A methionine near the tip of the target's tail stands out in this binding site, alongside an exposed phenylalanine and a glutamate. The target is ThiS, a bacterial sulfur carrier protein, and the binder is a nanobody, numbered sequentially along its chain. All structures and outcomes here are computed predictions, with no laboratory measurement behind them.

Target: MIELTVNGTPKPLPAPCVLRKALDELGFQGRHFAVAINGRFVPRHQYEAFHIEGGEALEVLSPMQGG

Starting nanobody: QVQLQESGGGLVQAGGSLRLSCAASGNISSILVVGWYRQAPGKERELVASILSNGRTYYADSVKGRFTISRDNAKNTVYLQMNSLKPEDTAVYYCAAIDLDSGSGNRSEPEAYDYWGQGTQVTVSS

In silico complex, binder last:
């Protein structure tokens, strides 16, 4: 088990994994958000390559006005 | 695109207060982050405060406890309330925003911001 924060809330994951898998486990589907890790946005095309090791602060952000 | 317009700057004595406004217009439906930056003469632009679409706020250590960022979605305006002002707060203050579609860079660095206002001068005399 590893732990990270998502929008300020601690969340567990079974094991280290790539960001795409972490988002799926956390219930974030589709394309209407952006993800920052420790304050740095990860481009969507890098979700399959960015590794989550535990301890990261994820910010999963949708637009303020909703579109 | 998106236009950002700052207002509220001016000359104030040390210990005083100012409230800056950042009014957003145009295609604002994809904005994720609004930040206030400042740039003093001879220095690099630095992040002062930011507010994220989820409501979370962040402050530079130098302004914590003195400055408050807030948002009025009905007016599409972000405010920076600046209290207990010091001469070292003297700078041009810029409003900036990050768009959903850009999605790269560090939100604490200016390169991540897609839209910028013209700036408003804040001068704090001792």
């Amino acid at each position: 088990m590893i732990e990270l924060t998502v929008n300020g809330t601690p969340k567990p994951l079974p094991a280290p994994c790539v960001l795409r898998k972490a988002l799926d486990e956390l219930g974030f589907q589709g394309r209407h958000f952006a993800v920052a890790i420790n304050g740095r946005f990860v481009p969507r095309h890098q979700y399959e390559a960015f590794h989550i090791e535990g301890g990261e602060a994820l910010e999963v952000l949708s637009p303020m006005q909703g579109g | 695109q998106v236009q950002l317009q700052e207002s509220g700057g001016g000359l104030v004595q040390a210990g005083g207060s100012l409230r800056l406004s950042c009014a957003a217009s145009g295609n604002i439906s994809s904005i994720l982050v609004v930040g206030w930056y400042r740039q003093a003469p001879g220095k690099e632009r630095e992040l002062v405060a930011s507010i994220l679409s989820n409501g979370r706020t962040y402050y530079a250590d130098s302004v914590k406890g003195r400055f408050t960022i807030s948002r009025d979605n009905a007016k599409n305006t972000v405010y920076l309330q600046m209290n207990s002002l010091k001469p070292e707060d003297t700078a041009v203050y810029y409003c900036a925003a990050i768009d959903l579609d850009s999605g790269s860079g560090n939100r604490s660095e200016p390169e991540a911001y897609d839209y910028w206002g013209q700036g408003t001068q804040v001068t704090v005399s001792s």

The nanobody's CDR1 lies along target residues L61 to M64, that methionine. CDR2 meets N7, E59 and the same stretch, while CDR3 covers F41 and its neighbors.

## Positions 31, 98 and 103

Q: What do I31->F, I98->R and G103->Y do together?

A: Predicted binding is weaker. Binder I31 has a backbone hydrogen bond with target M64, I98 rests against F41, and G103 skims F41 to P43. The mutant cannot be placed reliably, so added bulk and charge are only suspects.

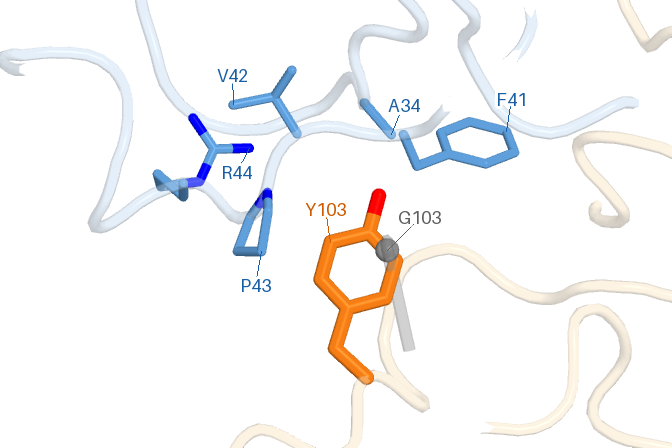
G103->Y, overlaid on the earlier design's pose near F41 and P43, with the old side chain gray, the new orange and target residues blue. Dashes in these pictures mark polar contacts in a single prediction; the text goes by what most predictions agree on, which may be fewer bonds.

## Position 53

Q: How does S53->Y fare?

A: Predicted affinity falls sharply. The serine hydrogen-bonds to the backbone of target S62 and nestles against M64. No dependable pose emerges with tyrosine, which may be too large here.

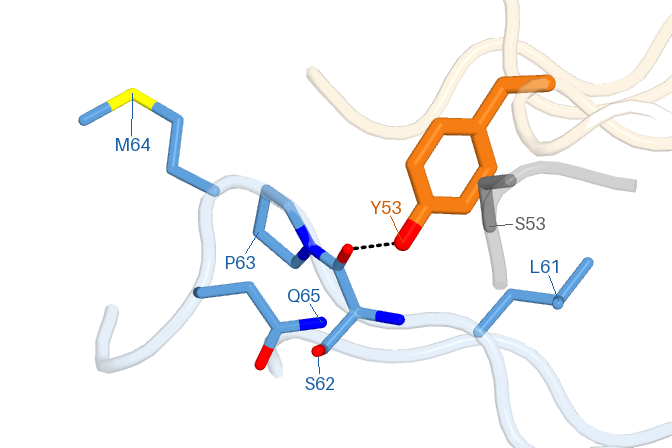
S53->Y beside target S62 and M64.

## Position 30

Q: Does S30->N matter?

A: Predicted binding is essentially unchanged. Both small polar residues only graze target P63, suggesting a peripheral position.

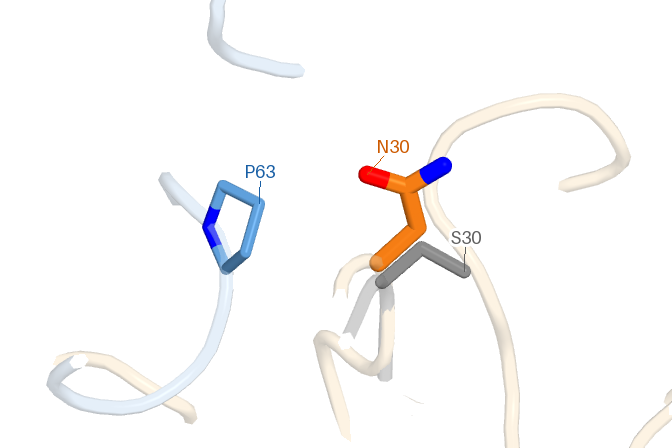
S30->N beside target P63.

## Position 52

Q: What comes of L52->Y?

A: The swap is predicted to diminish binding. Leucine lies against target E59 and L61. The mutant's placement is uncertain, but a rigid ring with a polar tip may fit that surface poorly.

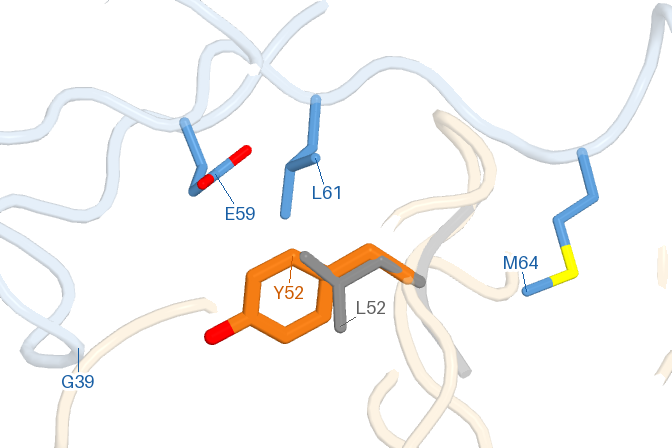
L52->Y near target E59 and L61.

## Position 107

Q: What happens with R107->I?

A: Predicted affinity rises, making this the best design so far. Isoleucine gives up arginine's salt bridge with target E59, but keeps the backbone hydrogen bond to G39 and adds nonpolar contact with F41.

Meanwhile, binder R56 forms its own salt bridge with E59 and touches G8, and N54 gains a hydrogen bond to E59. The gain plausibly comes from covering the ring while CDR2 takes over the charge.

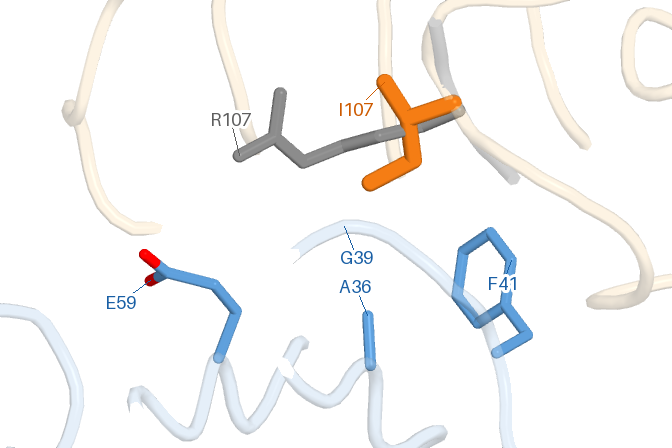
R107->I among target G39, F41 and E59.

## Position 103

Q: And G103->A?

A: This swap is predicted to boost binding, and it is kept alongside I107. Glycine hardly reaches target F41, whereas alanine sits against it. The added methyl group probably fills a small gap by the ring.

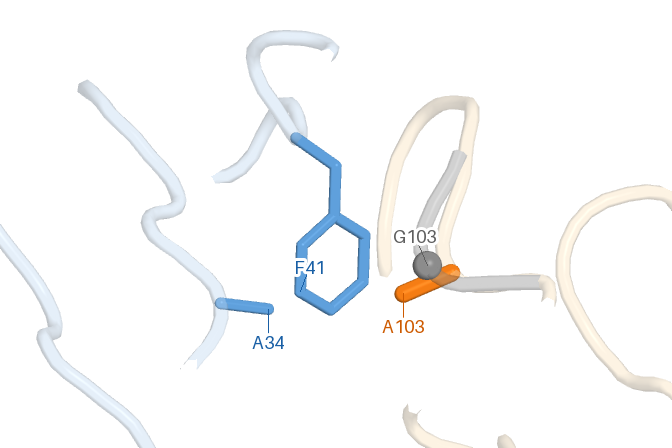
G103->A near target A34 and F41.

## Position 105

Q: What is the effect of G105->W?

A: Predicted binding is much weaker. The glycine makes a backbone hydrogen bond with target F41, and the mutant has no trustworthy pose. Such a close approach may leave little room for a side chain, or need glycine's flexibility.

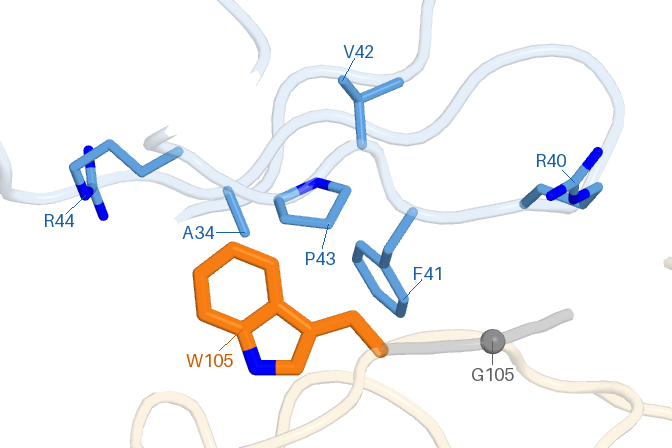
G105->W beside target R40, F41 and V42.

## Position 106

Q: Does N106->Y change anything?

A: Predicted affinity holds about level, so the swap is set aside. Asparagine brushes target G39 and R40, while tyrosine lies against R40. Aromatic rings often pair well with arginine, but this contact brings no evident gain.

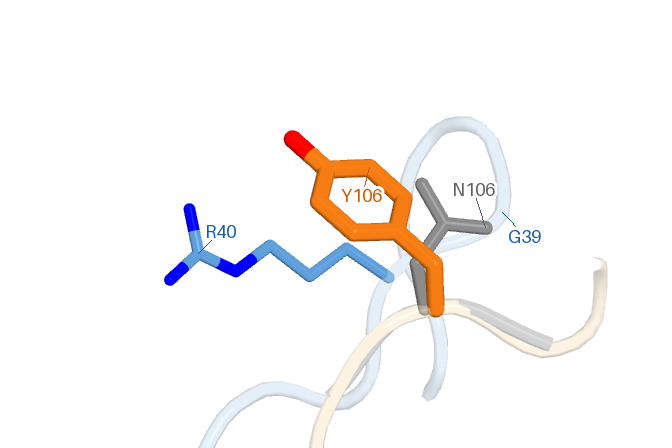
N106->Y near target G39 and R40.

## Positions 31, 56 and 106

Q: How do I31->W, R56->W and N106->E fare together?

A: The mutant is expected to be a far weaker binder. Tryptophan cannot replace R56's salt bridge with target E59, and bulk at 31 might disturb the backbone bond to M64. Position 106 had little contact to lose. Without a reliable pose, blame stays unassigned.

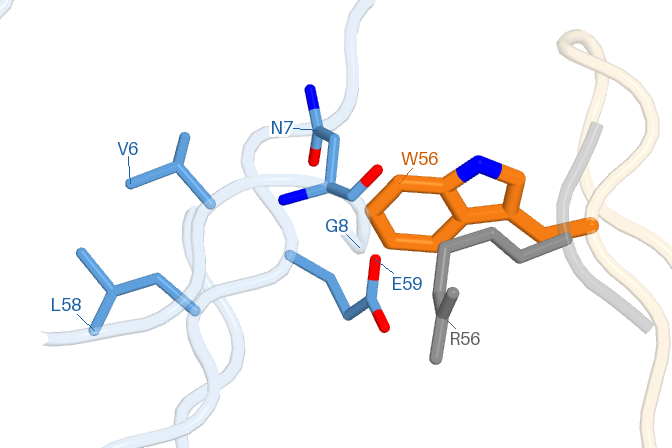
R56->W, overlaid on the earlier design's pose near target N7, G8 and E59.

## Positions 32, 105 and 107

Q: What follows from L32->M, G105->D and I107->P?

A: Predicted affinity falls steeply. Binder L32 spans target F41 and L61 to P63, while G105 and I107 make backbone bonds to F41 and G39. Proline lacks an amide hydrogen and aspartate brings charge near the ring. Either could hurt, but no credible pose emerges and the swaps cannot be separated.

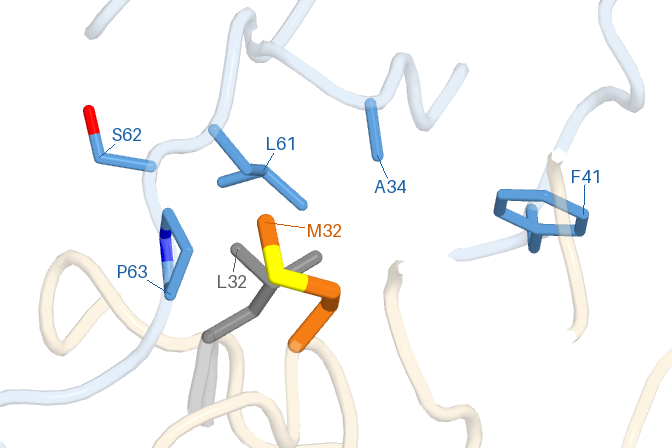
L32->M among target F41, L61 and P63.

## Position 31

Q: What about I31->V?

A: Predicted binding stays about the same. Isoleucine's backbone bond to target M64 gives way to faint contact with P63 and M64. The contacts do not explain why that costs so little.

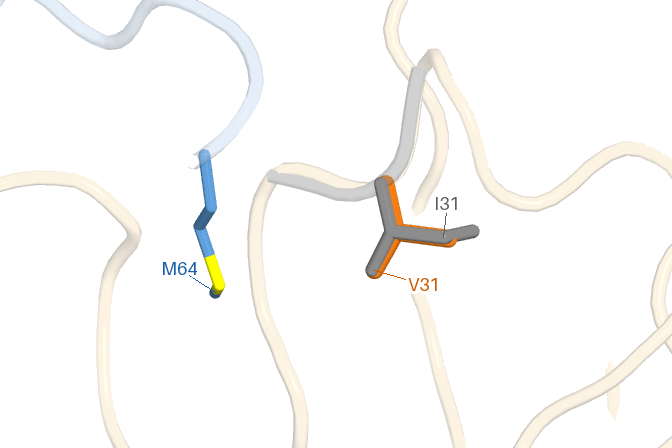
I31->V beside target M64.

## Position 53 again

Q: What does S53->F do?

A: Predicted binding is weaker. Phenylalanine loses serine's hydrogen bond to target S62 and only skims S62, Q65 and G66. Binder I31 and V34 also lose their hold on M64, suggesting that the ring displaces the target's tail.

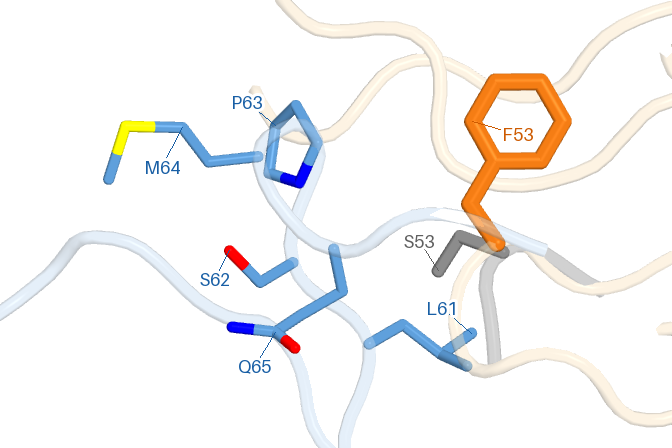
S53->F near target S62, M64 and Q65.

## Position 100

Q: Does L100->I make a difference?

A: Predicted affinity scarcely moves. Isoleucine keeps leucine's contacts with target F33 and P63 but loses A34, so this patch seems to tolerate either shape.

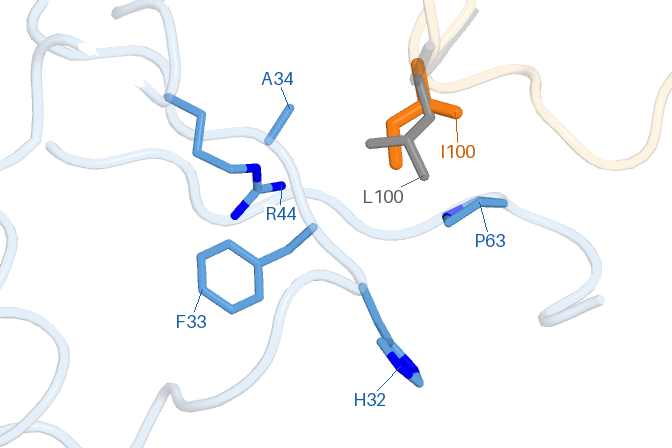
L100->I near target F33, A34 and P63.

## Positions 53, 56 and 58

Q: What do S53->L, R56->N and Y58->F do as a set?

A: They are predicted to diminish binding greatly. Leucine touches target S62 and P63 without serine's hydrogen bond. Asparagine trades the E59 salt bridge for a hydrogen bond, and phenylalanine lacks the hydroxyl that bonded to E59.

Binder I31 and V34 again let go of M64, and L32 loses S62. This echoes S53->F, though no swap is isolated here.

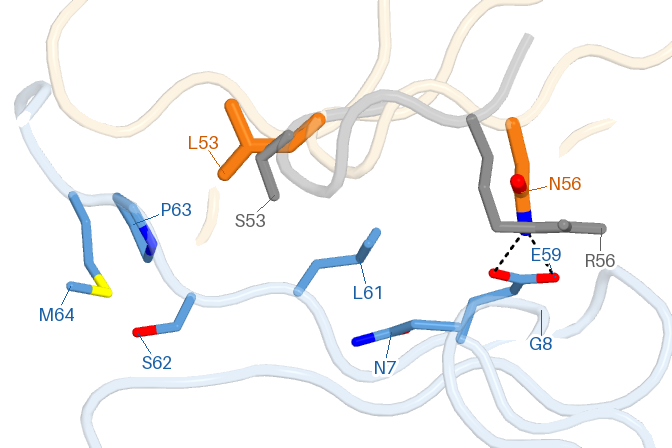
S53->L and R56->N near target E59, S62 and M64.

## Positions 100, 104 and 105

Q: How do L100->P, S104->K and G105->L turn out?

A: Predicted binding is far weaker, and the pose is unresolved. Beforehand, L100 covers target F33, A34 and P63, S104 grazes F41, and G105 bonds to F41's backbone. Losing that glycine is a plausible cause, given G105->W, but the other swaps may contribute.

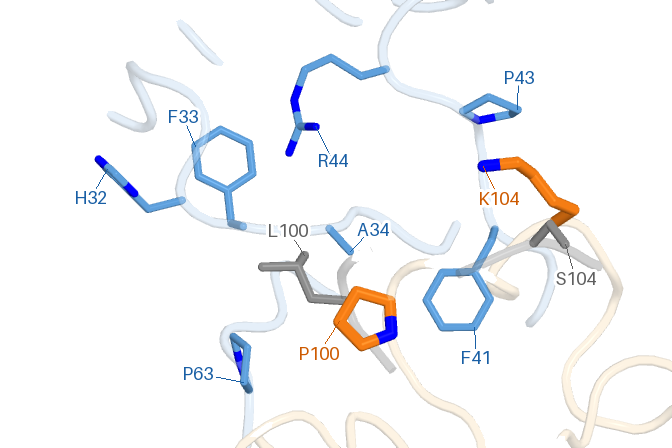
L100->P and S104->K near target F33, A34 and F41.

## Positions 29, 32 and 106

Q: What results from S29->F, L32->I and N106->Y?

A: The mutant is expected to be a stronger binder, and all three swaps are kept. Serine only grazed target P63 and M64, whereas phenylalanine lies against Q65. Isoleucine retains F41, L61 and S62 but drops P63, and tyrosine meets R40. Since N106->Y alone was neutral, the CDR1 swaps probably contribute, though neither can be credited individually.

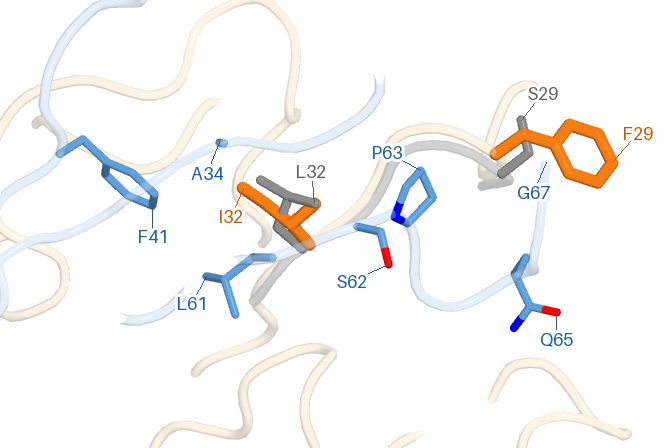
L32->I and S29->F near target F41, L61 and Q65.

## The overall best

The best design carries S29->F, L32->I, G103->A, N106->Y and R107->I. Its predicted binding is far stronger than the starting nanobody's, with moderate confidence in the modelled interface.

Final nanobody: QVQLQESGGGLVQAGGSLRLSCAASGNIFSIIVVGWYRQAPGKERELVASILSNGRTYYADSVKGRFTISRDNAKNTVYLQMNSLKPEDTAVYYCAAIDLDSASGYISEPEAYDYWGQGTQVTVSS

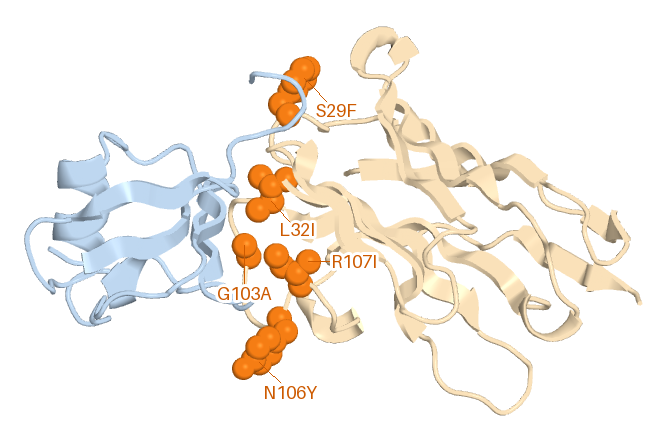
The final complex, with the target pale blue, the binder pale orange and changed side chains as orange spheres.

## What ThiS wants from a binder

The predictions favor compact nonpolar side chains around target F41, supplied by binder I32, I98, A103 and I107, with backbone bonds from G105 to F41 and from I107 to G39. Leucine suits position 52 beside target L61, and either leucine or isoleucine suits 100 beside F33.

Target E59 is paired with R56's positive charge and N54's hydrogen bond. Along the target's tail, the predictions favor a small serine at 53, bonded to S62, with binder I31, V34 and R71 holding M64. In the best design, I28, F29 and N76 also meet Q65.

They disfavor bulk at 53, tyrosine at 52 and replacing G105. Removing R56 is suspect too, although that was only tried alongside other swaps.